The target is glucose-6-phosphate isomerase from Actinomycetes, possibly a single domain of it.

Target sequence: MQPVPVVRHLDEVAEITWSDHRGRISFRTGIGDGTVPSADLCSGVARLEPGGWLALHRHAAPEVYQVLSGTGVVTLDGQQHEVGAGSAVYIPGNREHGIRNSGDGPLEFVYVYQTDSITDVDYVWSPAG

Starting nanobody, numbered sequentially along the chain: QVQLQESGGGLVQAGGSLRLSCAASGITFSGNDVAWYRQTPGKQRERIAIILSDGDIDYVDSVKGRFTISRDDAKNTMYLQMNSLIPEDTAVYYCNLEKWSGIGPEDFWGRGTQVTVSS

Backbone model:
């Protein structure tokens, strides 16, 4: 199926929530969620409630986070960086990363993957550390 | 593409030992949650041992102290060492790997291997 130009509103997109030892996070993937043909890029918005996080992991697709609101700590190759509204985070392919909400309000950020669909992003989780 | 293949099952007398193996192709055990389950007729499949992706290991109470799950990443093989076997351990044992994509987990299963413990 050939990709076509599309506009989607996030409240039309299913929310996915993960809640286990690997994190407490929710997100909606507006472009590249596997239900509408797309290629090359996918993107969505993630939300971490206070105390929320996503454990250390890596994947082949490069990724960008653009923080919209809240405060957090991003770990990149074992180094921690504080982030807040306006922060941009670049994650080259297969580089270890994780993020946690360090504030009292929700941490929201856009994520963009350089891949056709989030269904193509295979996660490799890191040992506890 | 992903395949899990169990081996090492069989008939054993109570008090005996068995070592189950599970070889994986198309994916690695490292970086994923990997587990052993068992199922007796008429009951739901029960997870009995797990190695979490962060390296933590957990067992159900009924096997704790008798069974040991392990993983050899170089051979891409998971094991279950079963000691002090009792007739209640009789079941089909399944290897499980939980693969994660951007939409969440997907479970992969072996076909199972029968373990029969005679009294």
């Amino acid at each position: 199926m050939q990709p076509v130009p599309v506009v989607r509103h996030l409240d039309e997109v299913a929310e996915i929530t993960w809640s286990d030892h690997r994190g407490r996070i929710s997100f909606r993937t507006g472009i590249g969620d596997g239900t509408v043909p797309s290629a090359d890029l996918c993107s969505g918005v993630a939300r971490l409630e206070p105390g929320g996080w996503l454990a250390l992991h890596r994947h082949a697709a490069p990724e960008v986070y653009q923080v919209l609101s809240g405060t957090g700590v991003v770990t990149l190759d074992g180094q921690q960086h504080e982030v807040g509204a306006g922060s941009a985070v670049y994650i080259p392919g297969n580089r270890e990363h994780g993020i946690r909400n360090s504030g009292d309000g929700p941490l929201e950020f856009v994520y963009v993957y350089q891949t056709d669909s989030i269904t193509d992003v295979d996660y490799v989780w890191s040992p506890a550390g | 593409q992903v395949q899990l293949q169990e081996s090492g099952g069989g008939l054993v007398q109570a008090g005996g030992s068995l070592r189950l193996s599970c070889a994986a192709s198309g994916i690695t055990f490292s970086g994923n949650d990997v587990a052993w389950y068992r199922q007796t007729p008429g009951k739901q499949r029960e997870r009995i041992a797990i190695i979490l992706s962060d390296g933590d290991i957990d067992y159900v109470d009924s096997v704790k102290g008798r069974f040991t799950i392990s993983r050899d990443d170089a051979k891409n093989t998971m094991y279950l060492q079963m000691n002090s076997l009792i007739p209640e351990d009789t079941a089909v044992y399944y290897c499980n790997l939980e693969k994660w994509s951007g939409i969440g987990p997907e479970d992969f299963w072996g076909r199972g291997t029968q373990v029969t413990v005679s009294s």

All structures and effects here are computed predictions, and none has been confirmed by experiment.

## Trial 1

The binder's G31, in CDR1, shares a backbone hydrogen bond with target W125. Its S53, in CDR2, hydrogen-bonds to target H21 and rests against W125. Does the G31→A, S53→K variant lose predicted affinity?

Result: Yes, a great deal, and no reliable pose emerges. Larger side chains may crowd W125, but neither substitution can be singled out. The starting design remains the parent.

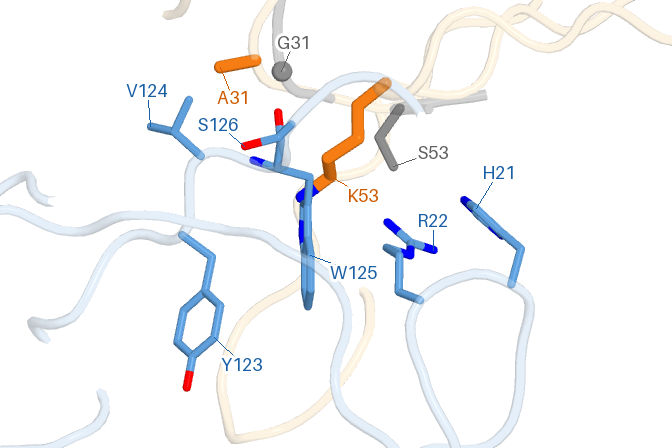
G31→A and S53→K laid onto the parent's pose near target H21 and W125, with old side chains gray, new ones orange and target residues blue. Only one of the repeated predictions is pictured each time, with dashes for its possible hydrogen bonds; some don't hold up in repeat predictions, and the text doesn't count them.

## Trial 2

In CDR3, E98 forms a salt bridge with target R22, while S101 grazes target W18 and the stretch from I118 to Y123. Would E98→Q with S101→T be a step backward?

Result: Yes, predicted binding worsens and the pose becomes uncertain. Glutamine lacks the charge for a salt bridge, though threonine's branching could also contribute.

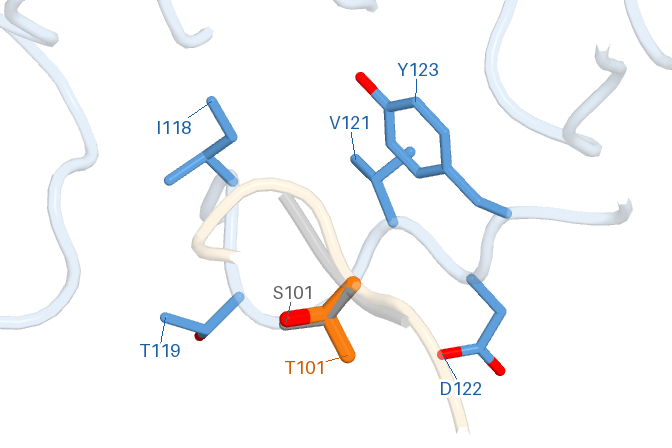
S101→T beside target I118, T119 and V121.

## Trial 3

Should I expect E98→L alone, replacing the partner of target R22, to leave binding intact or change it?

Result: Change it, much for the worse, with no dependable pose predicted. Leucine offers arginine neither charge nor hydrogen bonds, which suggests the salt bridge is an anchor.

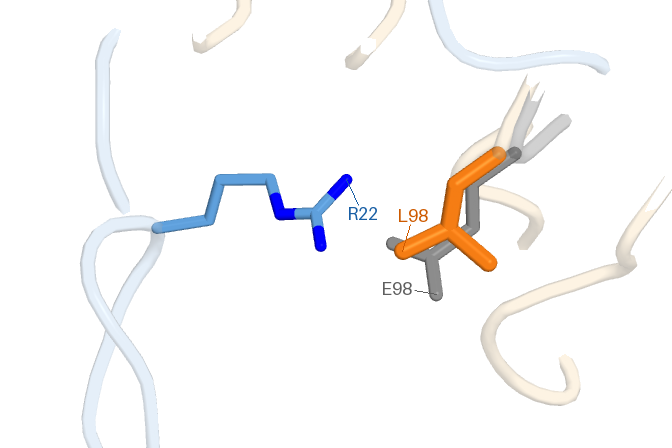
E98→L laid onto the parent's pose beside target R22.

## Trial 4

G102, in CDR3, makes backbone hydrogen bonds with target I118 and V121. Does G102→S cost any predicted binding?

Result: Yes, much is lost, along with a trustworthy pose. A polar hydroxyl may be poorly suited to these largely nonpolar surroundings.

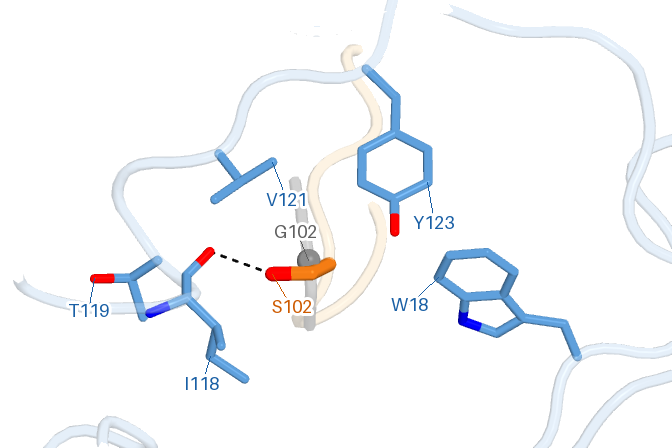
G102→S among target W18, I118, V121 and Y123.

## Trial 5

CDR3's G104 only brushes target W18. Does the G104→P variant lose predicted affinity?

Result: Yes, heavily, and its placement is unclear. So faint a contact cannot explain this; perhaps the loop needs a backbone shape here that proline forbids.

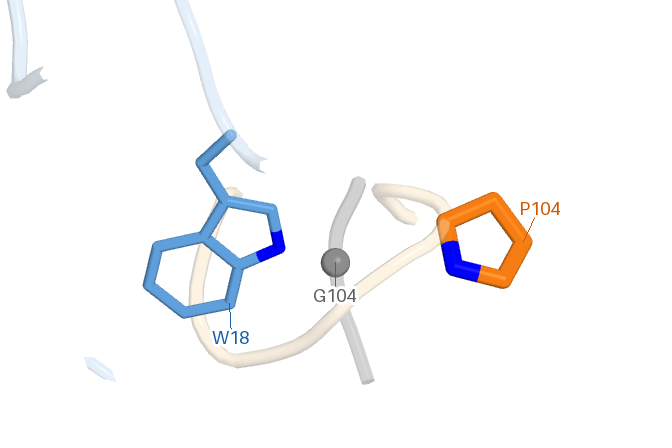
G104→P laid onto the parent's pose near target W18.

## Trial 6

The parent still has G102, backbone-bonded to target I118 and V121. Would G102→R be a step backward?

Result: Yes, predicted binding worsens, though less than with serine, and no firm pose is found. A long, charged side chain is probably awkward among hydrophobic neighbours.

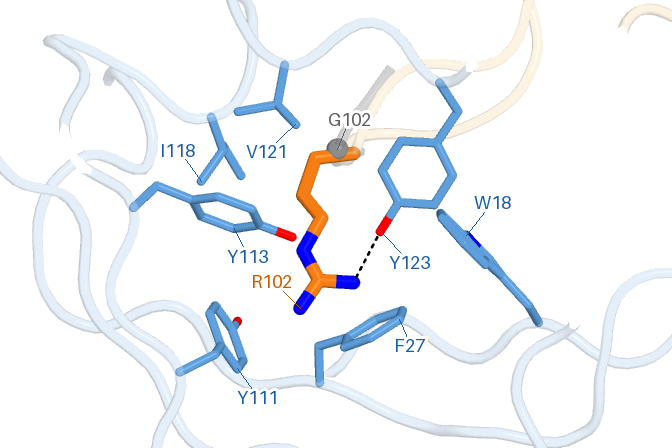
G102→R among target W18, F27, I118 and Y123.

## Trial 7

The binder's D33, in CDR1, hydrogen-bonds to target H21 and pairs with R22. Its I103, in CDR3, lies against target I16, I118 and T119. Should I expect D33→N with I103→E to preserve binding or change it?

Result: Change it, sharply for the worse, leaving the predicted pose unresolved. One substitution removes a charge from an ion pair and the other puts a charge on a greasy patch. Either could be responsible.

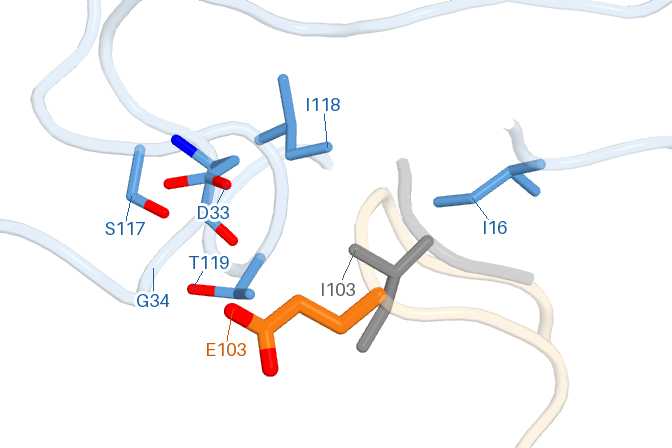
I103→E laid onto the parent's pose near target I16, I118 and T119.

## Trial 8

CDR3's W100 nestles against target W18, R22 and W125 and shares a backbone hydrogen bond with Y123. Does W100→R cost any predicted binding?

Result: Yes, the loss is large and no convincing pose remains. Arginine probably cannot replace the broad aromatic surface, and it brings a positive charge close to R22.

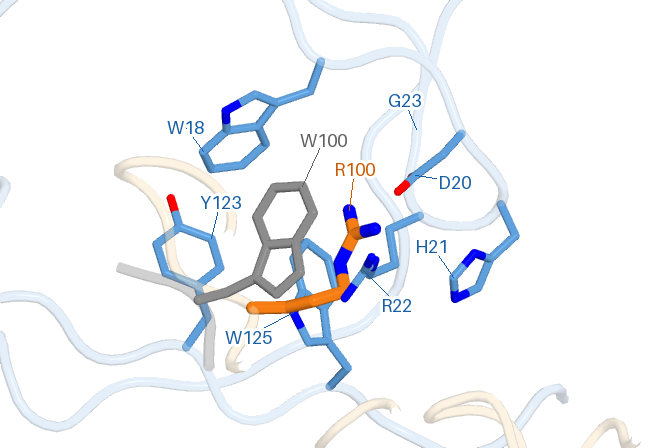
W100→R laid onto the parent's pose among target W18, R22, Y123 and W125.

## Trial 9

G31 meets target W125 backbone to backbone. Does the G31→Y variant lose predicted affinity?

Result: Yes, affinity falls and the pose is in doubt. This close approach may depend on glycine's small size or flexibility.

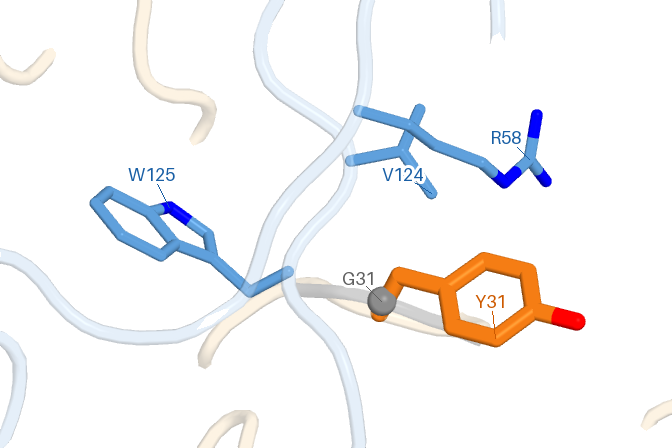
G31→Y near target R58, V124 and W125.

## Trial 10

G102 contributes backbone hydrogen bonds to target I118 and V121. Would G102→P be a step backward?

Result: No, a large step forward in predicted binding, and this variant becomes the parent. Proline gives up those bonds but packs against target F27, I118 and Y123. Nearby, K99 gains a hydrogen bond to target T119's backbone and W100 reaches target F27 and L54, while the W100 bond to target Y123 and the I103 contact with target I16 disappear. A compact, nonpolar ring likely suits this pocket better than serine or arginine, and may stiffen the loop.

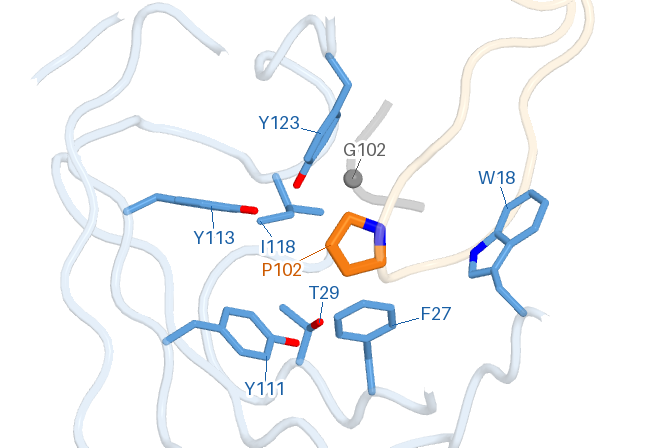
G102→P among target W18, F27, I118 and Y123.

## Trial 11

S30, in CDR1, lightly touches target V124. Should I expect S30→E to leave binding intact or change it?

Result: Leave it intact, according to the prediction. Glutamate also just skims V124, suggesting a tolerant edge position. The substitution is not kept.

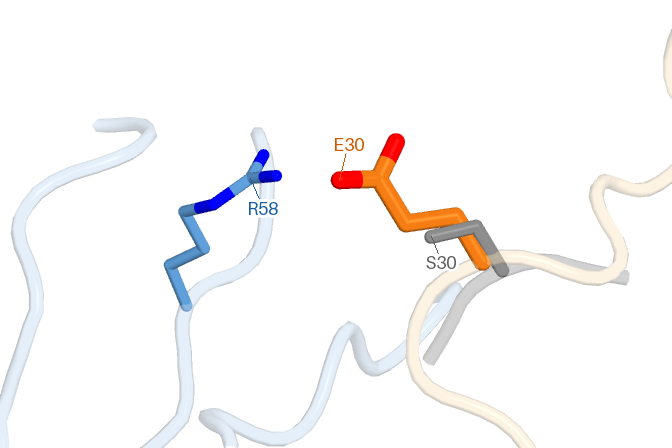
S30→E near target R58.

## Trial 12

CDR1's N32 grazes target Y123. CDR2's D54 rests on target A128 and bonds to its backbone. Does N32→K with D54→N cost any predicted binding?

Result: No, it gains binding, and both substitutions enter the parent. K32 forms a salt bridge with target D122, which K99 relinquishes, and N54 packs on target H21. W100 recovers its backbone bond to target Y123 but leaves L54. S101 trades a bond to target W18 for packing on V121, and P102 reaches target Y113. The new ion pair may help, but neither substitution is tested alone.

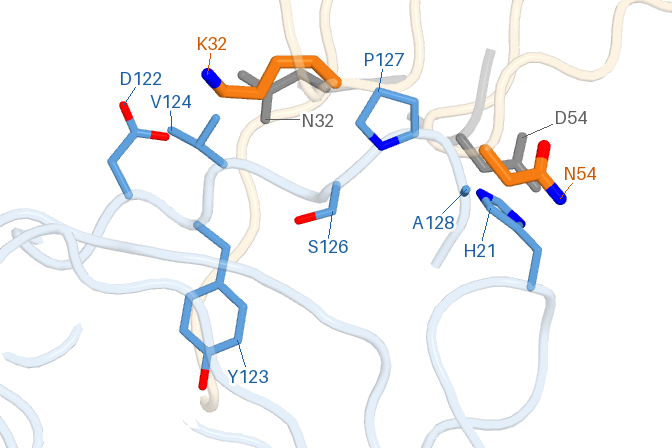
N32→K and D54→N near target H21, D122, Y123 and A128.

## Trial 13

E98 pairs with target R22, and S101 now rests on target V121. Does the E98→L, S101→L variant lose predicted affinity?

Result: Yes, severely, with no credible pose. E98→L was already damaging alone, so the missing salt bridge could suffice, and the effect of S101→L stays unknown.

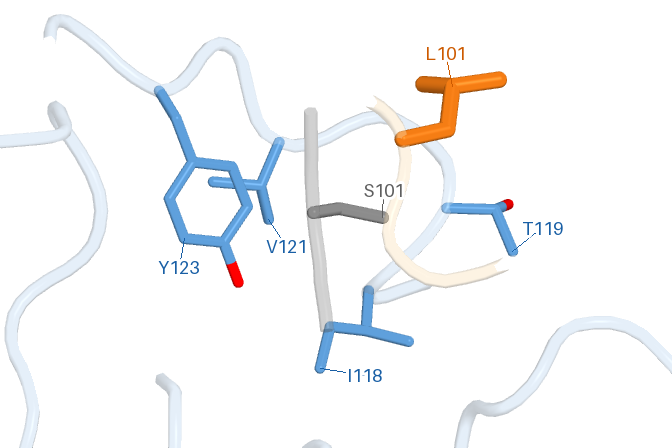
S101→L beside target I118, T119, V121 and Y123.

## Trial 14

In the current parent, S30 still makes only glancing contact with target V124. Would S30→E be a step backward here?

Result: No, more like standing still in predicted binding, and the parent is unchanged. E30 now forms a salt bridge with target R58 and packs on V124. An ion pair at the rim may barely repay the cost of displacing water.

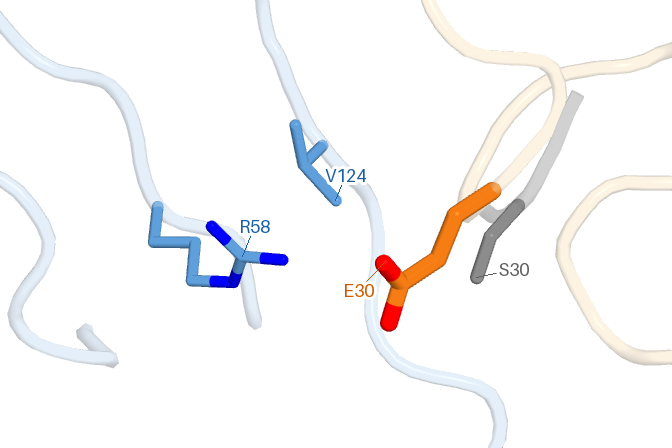
S30→E beside target R58 and V124.

## Trial 15

CDR3's P105 lies against target W18. Should I expect P105→T to leave binding intact or change it?

Result: Change it, for the better in the prediction, giving a new parent. Threonine keeps the W18 contact, P102 gains a backbone hydrogen bond to W18, and S101 shifts from target V121 to T119. K99's packing on target D122 and W100's backbone bond to target Y123 are lost. Removing proline's constraint may let the loop settle more comfortably.

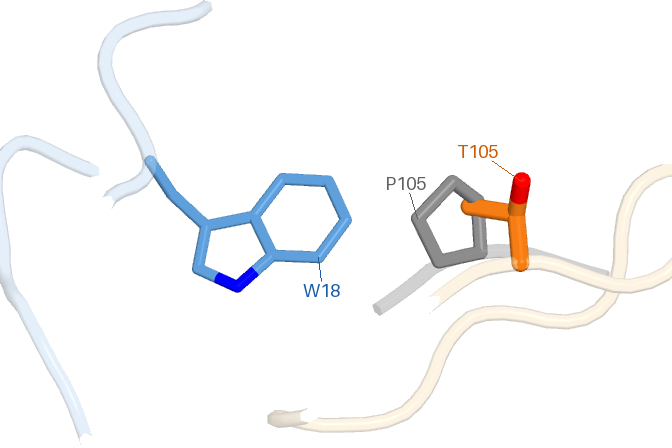
P105→T beside target W18.

## Trial 16

E98 retains its salt bridge with target R22. Does E98→R cost any predicted binding?

Result: Yes, a large amount. R98 finds no stable contact, and N54, S101 and P102 lose their respective links to target H21, T119 and W18. Repulsion between the two arginines probably unsettles the wider interface.

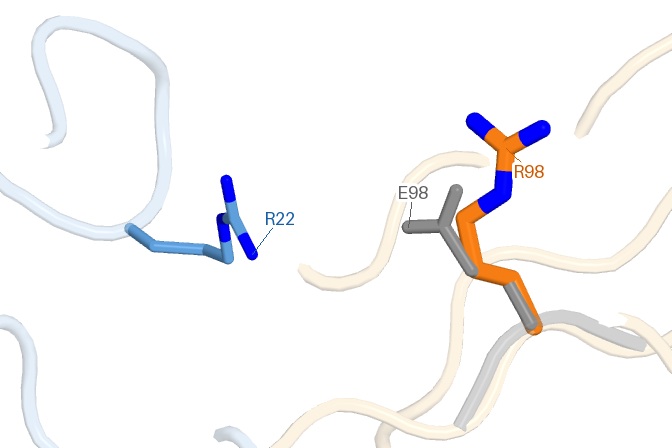
E98→R near target R22.

## Trial 17

S101 sits against target T119. Does the S101→K variant lose predicted affinity?

Result: Yes, affinity drops, and the parent stays. Lysine still touches T119, but the binder's I103 no longer does, suggesting that the longer side chain displaces its neighbour.

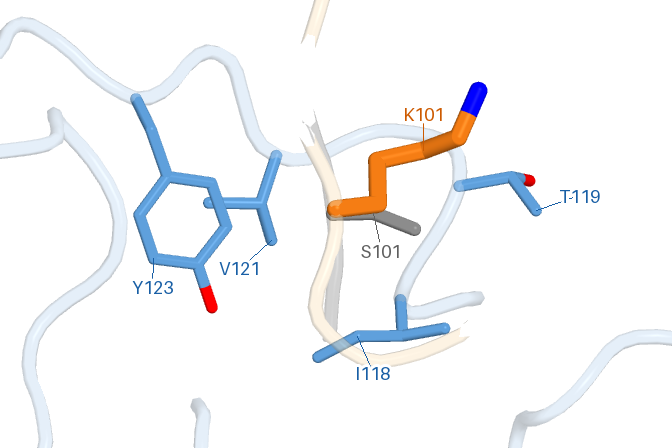
S101→K beside target I118, T119, V121 and Y123.

## What this target wants

The best design carries N32→K, D54→N, G102→P and P105→T. It is predicted to bind far better than the start, with a confidently modelled interface.

Final sequence: QVQLQESGGGLVQAGGSLRLSCAASGITFSGKDVAWYRQTPGKQRERIAIILSNGDIDYVDSVKGRFTISRDDAKNTMYLQMNSLIPEDTAVYYCNLEKWSPIGTEDFWGRGTQVTVSS

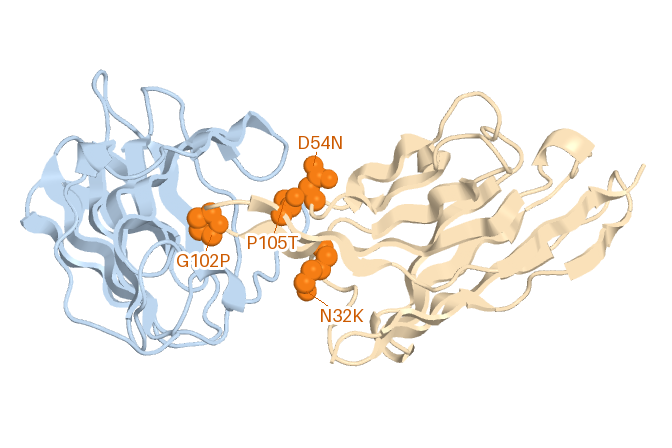
The final complex, with the target pale blue, the binder pale orange and side chains that differ from the start as orange spheres.

The predictions favor a nonpolar CDR3 core. The binder's W100 covers target W18, R22, F27, Y123 and W125, P102 fits against target F27, I118 and Y123, and I103 lies on target I118 and T119. Around this core they favor glycine at 104, threonine over proline at 105, and serine over lysine at 101.

They also favor complementary charges, above all E98 facing target R22. The binder's D33 shares that arginine and K32 pairs with target D122, though neither is tested alone. G31 bonds to the backbone of target W125, while L52, S53 and N54 gather around target H21.

The predictions argue against removing or reversing the charge at binder position 98, placing arginine at 100, serine or arginine at 102, proline at 104, or a bulky ring at 31. An extra salt bridge from position 30 brings no clear predicted benefit.